The target, a bacterial nucleotidyltransferase substrate binding protein: MEYDLYRSAVIKEFEIILEQSGKLLKKILLPYFHSKKAVDRLVFKDIFRYAGQHGLLNIEEVERWLNYRDNRNITAHDYGFDLAEHTIPLIPLFIEDVNKLIMVINNESQG

The starting antibody Fv: VH: EVKLHQSGAELVNPGASVKISCKAPGYNIKYHGMEWVKQRPGHGLEWIGEIYPYYGSTNYNEKFKDKATFTADTSSNTAYMQLSSLTSDDSAVYYCAKGALEYWGQGTTVTVSS VL: DIELTQSPSSMYASLGERVTITCKASQDIDKMLNWFQQKPGKSPKTLIYHTSMLQDGVPSRFSGSGSGQDYSLIISSLEFEDMGIYYCLQSSKYPKTFGGGTKLELK

A model of the two together, with the target as the first chain:
Amino acid sequence: MEYDLYRSAVIKEFEIILEQSGKLLKKILLPYFHSKKAVDRLVFKDIFRYAGQHGLLNIEEVERWLNYRDNRNITAHDYGFDLAEHTIPLIPLFIEDVNKLIMVINNESQG
Amino acid sequence: EVKLHQSGAELVNPGASVKISCKAPGYNIKYHGMEWVKQRPGHGLEWIGEIYPYYGSTNYNEKFKDKATFTADTSSNTAYMQLSSLTSDDSAVYYCAKGALEYWGQGTTVTVSS
Amino acid sequence: DIELTQSPSSMYASLGERVTITCKASQDIDKMLNWFQQKPGKSPKTLIYHTSMLQDGVPSRFSGSGSGQDYSLIISSLEFEDMGIYYCLQSSKYPKTFGGGTKLELK
């Protein structure tokens, strides 16, 4: 019971942070586009692909962010034990990737 | 405006090493990738690798992993590529470029004497 | 390694002509494809990133399109200053790889 509650809370925080990461990065990418409308139409994966194209993330980081999105979709559609077992092993690396993204976002905001 | 300024041409002996600098006064290299590219006549463009200075992470094309070494000095905002054990095949123009090759340096010609 | 095959390897074209250069990847590269122009004696210049985004300062006669494995660079009306060699690059997987180039010459 207590272990299952921790796993559910971790999954929820993963999904929230993932969504917020995309929203923040989209704002940082705005100067690279000619209109806010073009930016608003970007799907999650394209946000991270564009970040890679501008040298904000390397190829492996972009791939991991795309995989986090794919894993979130698996978690949302699957039931039972497998939902958490796919996401929990990713959390340590996800935290590292989020910390890197925050530093990149802070630098771009100052410029 | 982003401008990348590379060190000047090098004429060197076989077996020597050379270190090419790439100054980036238009942005903070700490938070952006720096790419390195080789161009020989008749061989087109070859990606050597990249450095992301914030974490010191490097990604090398396997072809160049024993040839090239990337470093960066964030205090002087300068990236470096060292080429070691030079042979005539290393005679080329070498470029640095910001990000996914958005902005290119002017190139550095390395000539390895026969 | 992902192989990029550019076509044609060289071509002649007249001023005002619509020019199409293609780049075919050996696998899906998720639109992570850039186009560069190199004039004699100069460093490459980025024209297009992420398949279709024009780099700052690039004339609107240049456009790009594609998805999956198939990508194109289009010059809608060729101008004299467009002569040179054009390269594609994929940045989807390591190592990043260039196409073999397309030499564009005035007819």

The site is mostly helical, including target Arg49, Tyr50, Gln53 and His54, the Gly55–Asn58 loop, neighbouring Ile59 and Glu60, and a helical face from Glu96 to Glu108. HC and LC mark the binder's heavy and light chains, each numbered sequentially. All structures and binding outcomes here come from computation, not experiment. Each trial modifies the incumbent, the best design so far, and is compared with it.

Trial 1. What does LC S92A do?

Result: The predicted effect is positive, and the change is kept. Serine and alanine both only graze target Ile59 and Glu63, so local contacts do not explain the gain. Nearby, LC Asp30 gains a salt bridge to target Lys45, while LC Lys93 loses one to target Glu63.

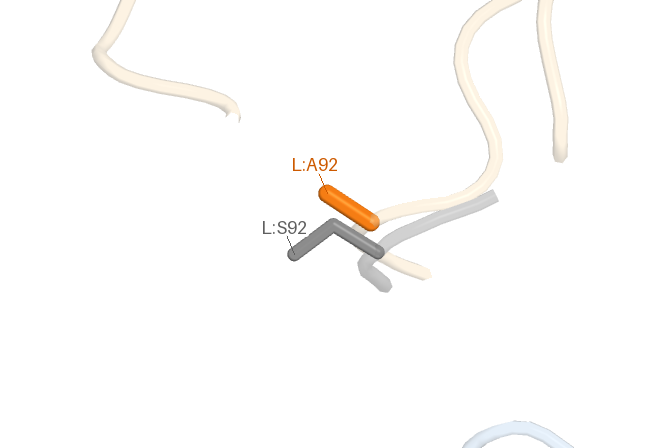
LC S92A, with the old side chain gray and the new orange; target residues, blue in close-ups, are too distant to appear here. The close-ups each come from a single predicted structure, whose polar contacts are dashed; a bond that most other predictions lack is treated as absent in the text.

Trial 2. How does LC Y94W fare?

Result: It is predicted to bind far more weakly. The CDR-L3 tyrosine hydrogen-bonds to the backbone of target Ile59 and rests against Ile59 and Glu60. Tryptophan is bulkier and lacks the hydroxyl, either of which may matter, but the variant cannot be placed reliably.

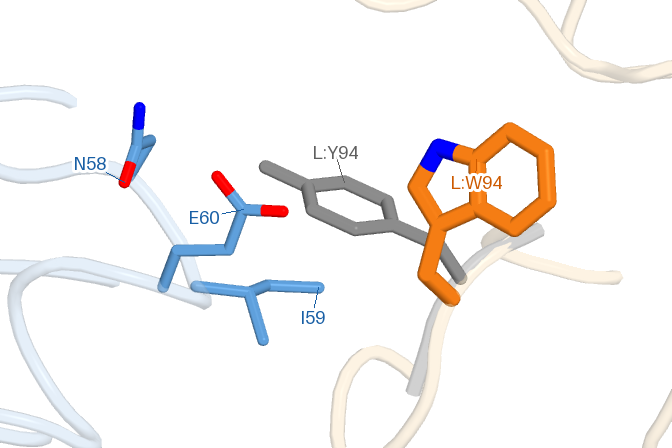
LC Y94W overlaid on the incumbent's pose, with target Asn58, Ile59 and Glu60.

Trial 3. What about LC Y94S?

Result: The predicted effect is strongly negative. Serine still touches target Ile59 but loses the backbone bond and Glu60 packing, suggesting that a hydroxyl needs tyrosine's reach. Some HC contacts with target His54, Gly55 and Leu56 also disappear.

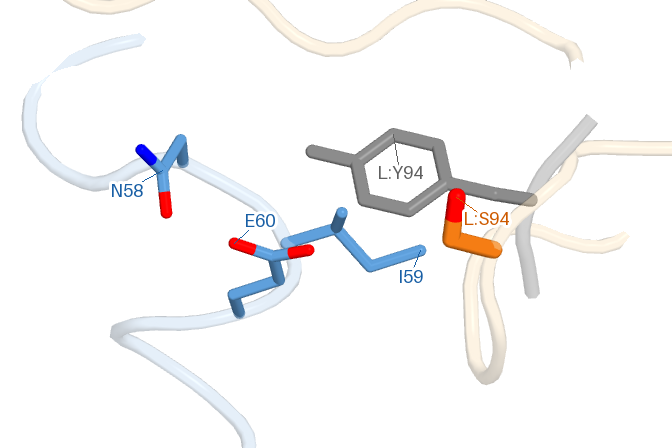
LC Y94S beside target Asn58, Ile59 and Glu60.

Trial 4. What follows from HC Y31W, HC A100R and LC K93L?

Result: They are expected to reduce affinity greatly. In the incumbent, HC Tyr31 lies against target Met103 and Asn107, HC Ala100 meets target Gln53, and LC Lys93 skims target Ile59. Larger HC side chains might crowd the interface, but no dependable pose emerges and no change can be singled out.

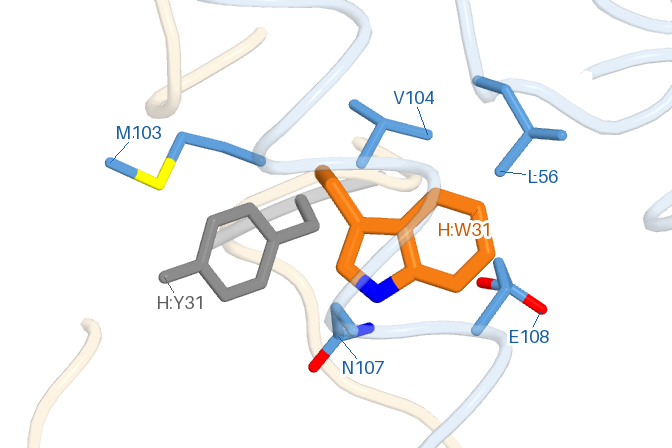
HC Y31W overlaid on the incumbent's pose, near target Met103, Val104 and Asn107.

Trial 5. How do HC Y55N, HC E102R and LC Y94S perform together?

Result: The variant is predicted to bind much more weakly. HC Asn55 loses tyrosine's bond to the target Glu96 backbone and most contact with Lys100. HC Arg102 still bonds to target His54 despite the charge reversal, and LC Ser94 trades the target Ile59 bond for one to Glu63. Since Y94S is unfavorable alone, the HC changes are hard to judge.

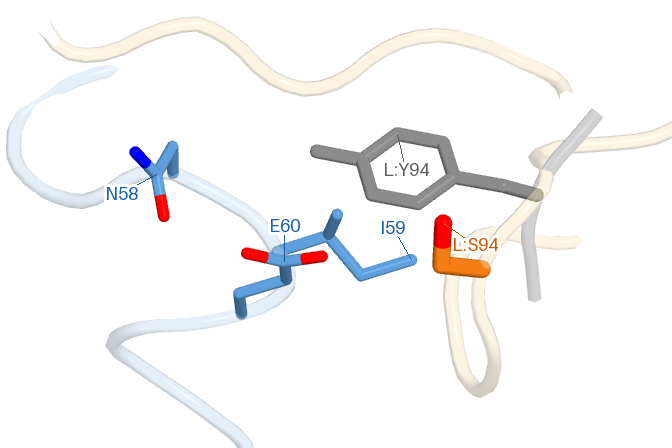
LC Y94S with target Asn58, Ile59 and Glu60.

Trial 6. What happens with LC Y49N, S91V and K96D?

Result: The predicted effect is strongly negative, with no trustworthy pose. The changes remove the LC Tyr49 ring from target Tyr50 and His54, the LC Ser91 hydroxyl that bonds to target Gln53, and the long LC Lys96 side chain beside target Ile59. Any of these losses could contribute.

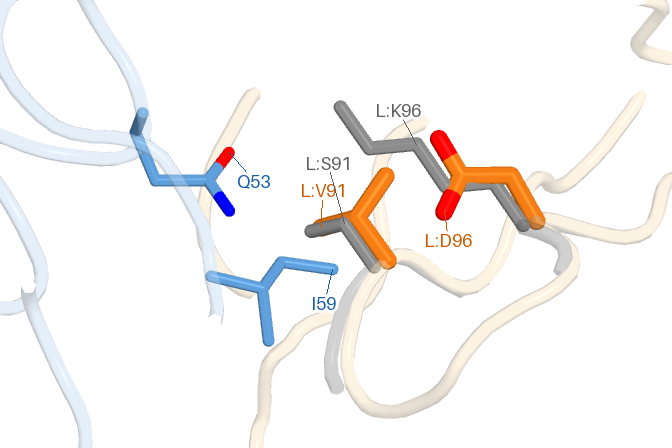
LC S91V and K96D overlaid on the incumbent's pose, with target Gln53 and Ile59.

Trial 7. What is the effect of LC Y94M?

Result: It is expected to reduce affinity sharply, and its placement is uncertain. Flexible methionine offers hydrophobic surface but cannot reproduce tyrosine's hydroxyl bond to the target Ile59 backbone. Alongside tryptophan and serine, it suggests that ring and hydroxyl are needed together.

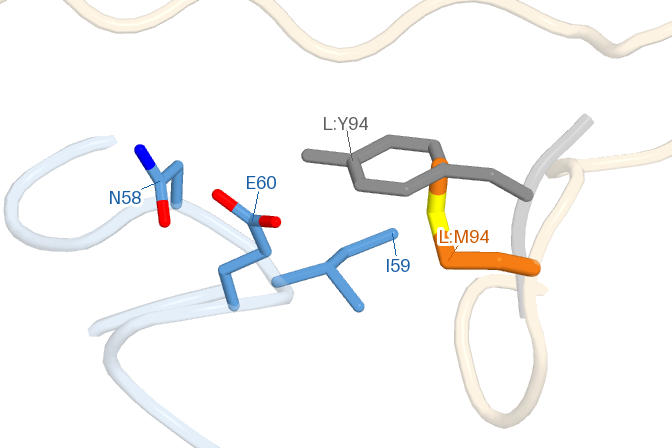
LC Y94M near target Asn58, Ile59 and Glu60.

Trial 8. What comes of HC H32R and G99A?

Result: The design is predicted to bind more tightly and becomes the incumbent. HC His32 touches target Leu56 and hydrogen-bonds to Glu108. Arginine instead forms a salt bridge with Glu108, bonds to the His54 backbone and lies against Val104, while HC Ala99, like glycine, makes only glancing contact. Arginine's length and charge plausibly help, though neither change is isolated. Elsewhere, bonds to target Lys100, Asn58 and Glu61 appear as those to the Gly55 and Leu57 backbones go.

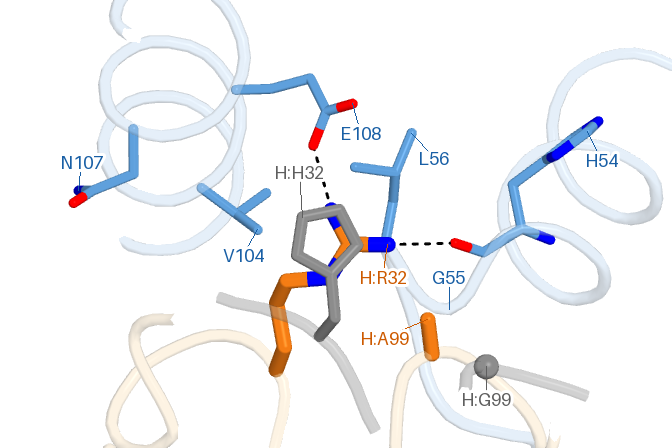
HC H32R and G99A with target His54, Leu56, Val104 and Glu108.

Trial 9. How does LC L33K compare?

Result: The predicted effect is about neutral, and the incumbent stays. Both side chains scarcely reach target Gln53, so the added charge probably has little to act on.

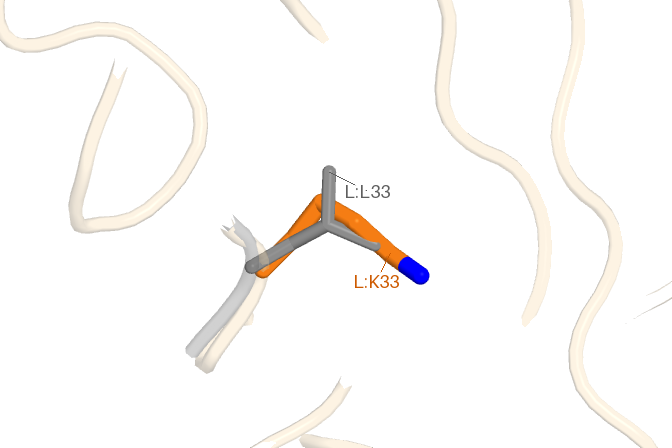
LC L33K, with no target residue near enough to draw.

Trial 10. What does HC Y31H do?

Result: It is expected to reduce affinity. Histidine retains packing with target Met103 and Val104, but the Asn107 contact and a bond from the binder backbone to target Lys100 are lost. The smaller, more polar ring may cover this helix less well.

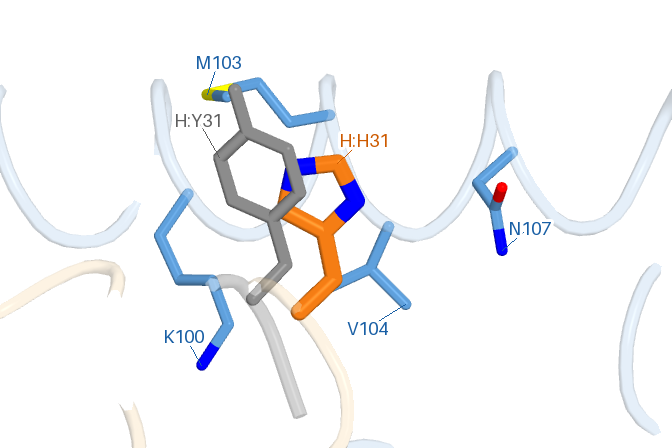
HC Y31H beside target Lys100, Met103, Val104 and Asn107.

Trial 11. What about HC R32W, Y52N and Y54H?

Result: The variant is predicted to bind far more weakly, in a different pose. The salt bridge from HC Arg32 to target Glu108 is gone, as are the tyrosines' contacts around target Lys100. The new residues sit instead along target Leu30–Ser35, suggesting that the original anchoring is disrupted.

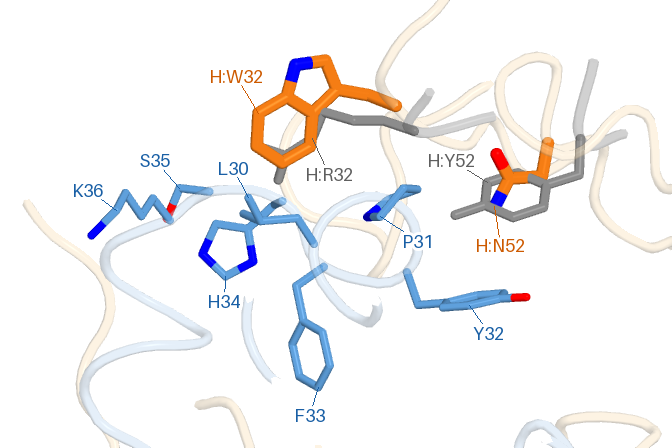
HC R32W and Y52N near target Leu30–Lys36, with the old binder overlaid on the new pose.

Trial 12. How do HC Y31K and Y52L fare?

Result: The predicted effect is strongly negative, and the pose shifts. HC Lys31 bonds to the backbones of target Asn107 and Gly111 but loses tyrosine's packing. HC Leu52 still meets target Asn58, yet cannot hydrogen-bond to Glu61 or Lys100. Losing both aromatic surfaces may unseat the binder.

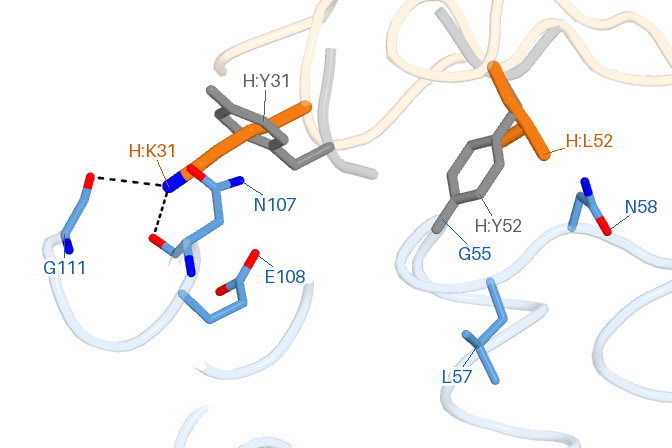
HC Y31K and Y52L near target Asn58, Asn107 and Gly111, with the old binder overlaid on the new pose.

Trial 13. What follows from LC D30L, K31F and S91R?

Result: A large reduction in affinity is expected, and no reliable pose is found. Leucine cannot keep the salt bridge that LC Asp30 now makes with target Arg49, and arginine may be too large where LC Ser91 bonds to target Gln53. LC Lys31 has no consistent contact to lose.

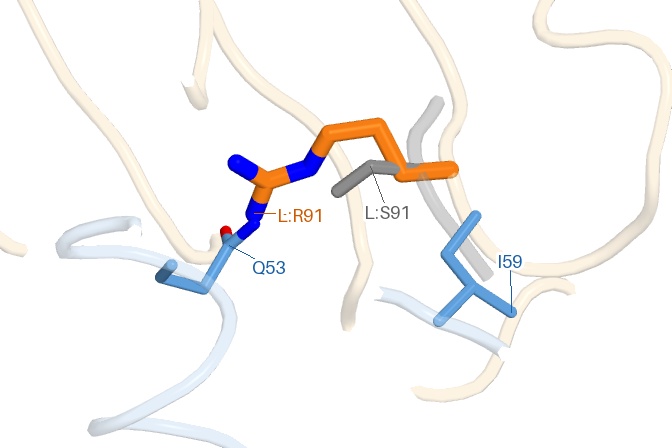
LC S91R overlaid on the incumbent's pose, with target Gln53 and Ile59.

Trial 14. What is the effect of LC N34L?

Result: It is predicted to bind more weakly. Leucine presses against target Gln53, which asparagine only brushes, but hydrogen bonds from HC Asn59 to target Glu60 and from LC Tyr94 to target Asn58 vanish. Added packing may disturb the fit elsewhere.

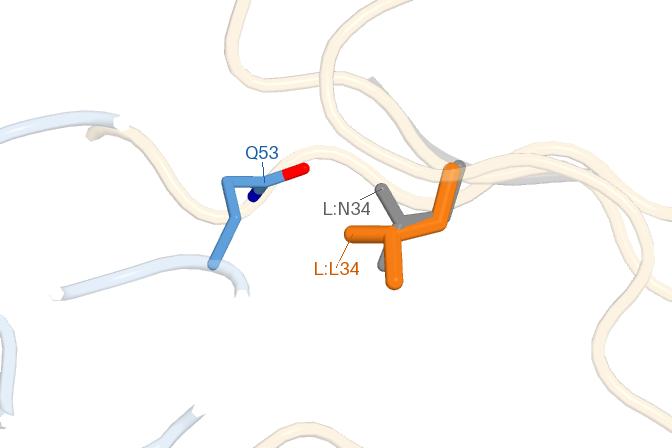
LC N34L beside target Gln53.

Trial 15. What happens with HC K30E, Y52W and N59Y?

Result: They are expected to enhance affinity and are carried forward. HC Trp52 gives up tyrosine's bonds to target Glu61 and Lys100 but lies across Leu57, Asn58 and Lys100. HC Tyr59 preserves the bond to target Glu60 and adds packing there. HC position 30 makes no lasting contact either way. Broader aromatic coverage is a plausible reason, though the changes are not separated.

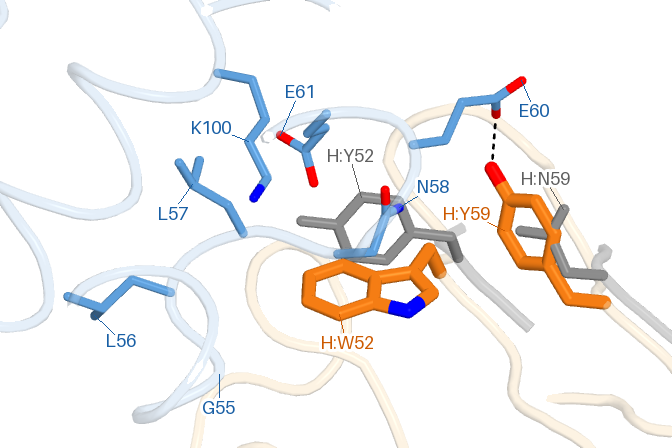
HC Y52W and N59Y with target Leu57, Asn58, Glu60 and Lys100.

Trial 16. How do LC M53E and Y94H perform?

Result: The pair is predicted to bind much more weakly. LC Glu53 bonds to target Tyr50 but loses methionine's contact with Phe33. LC His94 bonds to target Glu60 instead of the Ile59 backbone, while HC Tyr59 loses its hold on that glutamate. Either change could be responsible.

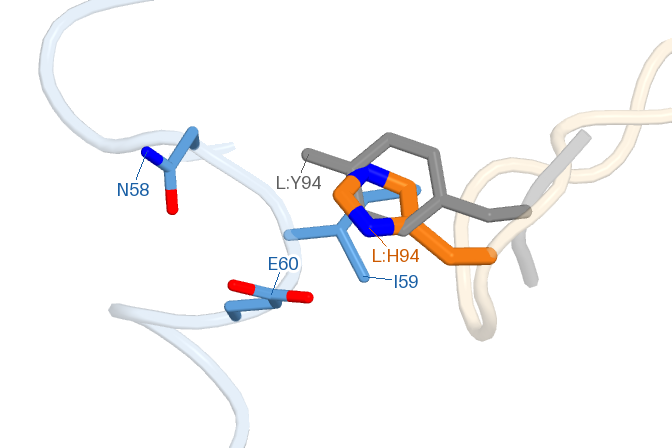
LC Y94H with target Asn58, Ile59 and Glu60.

The best design, from trial 15, carries LC S92A and HC K30E, H32R, Y52W, N59Y and G99A. It has a confidently modelled interface and is predicted to bind far more tightly than the start.

Its sequence: VH: EVKLHQSGAELVNPGASVKISCKAPGYNIEYRGMEWVKQRPGHGLEWIGEIWPYYGSTYYNEKFKDKATFTADTSSNTAYMQLSSLTSDDSAVYYCAKAALEYWGQGTTVTVSS VL: DIELTQSPSSMYASLGERVTITCKASQDIDKMLNWFQQKPGKSPKTLIYHTSMLQDGVPSRFSGSGSGQDYSLIISSLEFEDMGIYYCLQSAKYPKTFGGGTKLELK

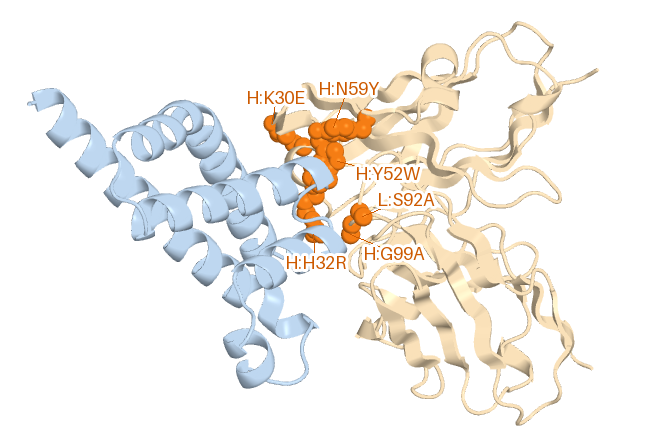
The final complex, with the target pale blue, the binder pale orange and changed side chains as orange spheres.

For this target, the predictions favor tyrosine at LC 94, reaching the target Ile59 backbone, and at HC 31, against the helix bearing target Met103. Single changes support both. Combined changes favor arginine at HC 32 opposite target Glu108, and broad aromatics at HC 52 and 59 over target Leu57, Asn58, Glu60 and Lys100.

Less directly, they favor keeping small, polar LC Ser91 at target Gln53, acidic LC Asp30 at target Arg49, and LC Tyr49 and Met53 on the target's aromatic patch of Phe33, Tyr50 and His54. They disfavor replacing LC Tyr94, putting leucine at LC 34, and stripping several anchoring side chains at once.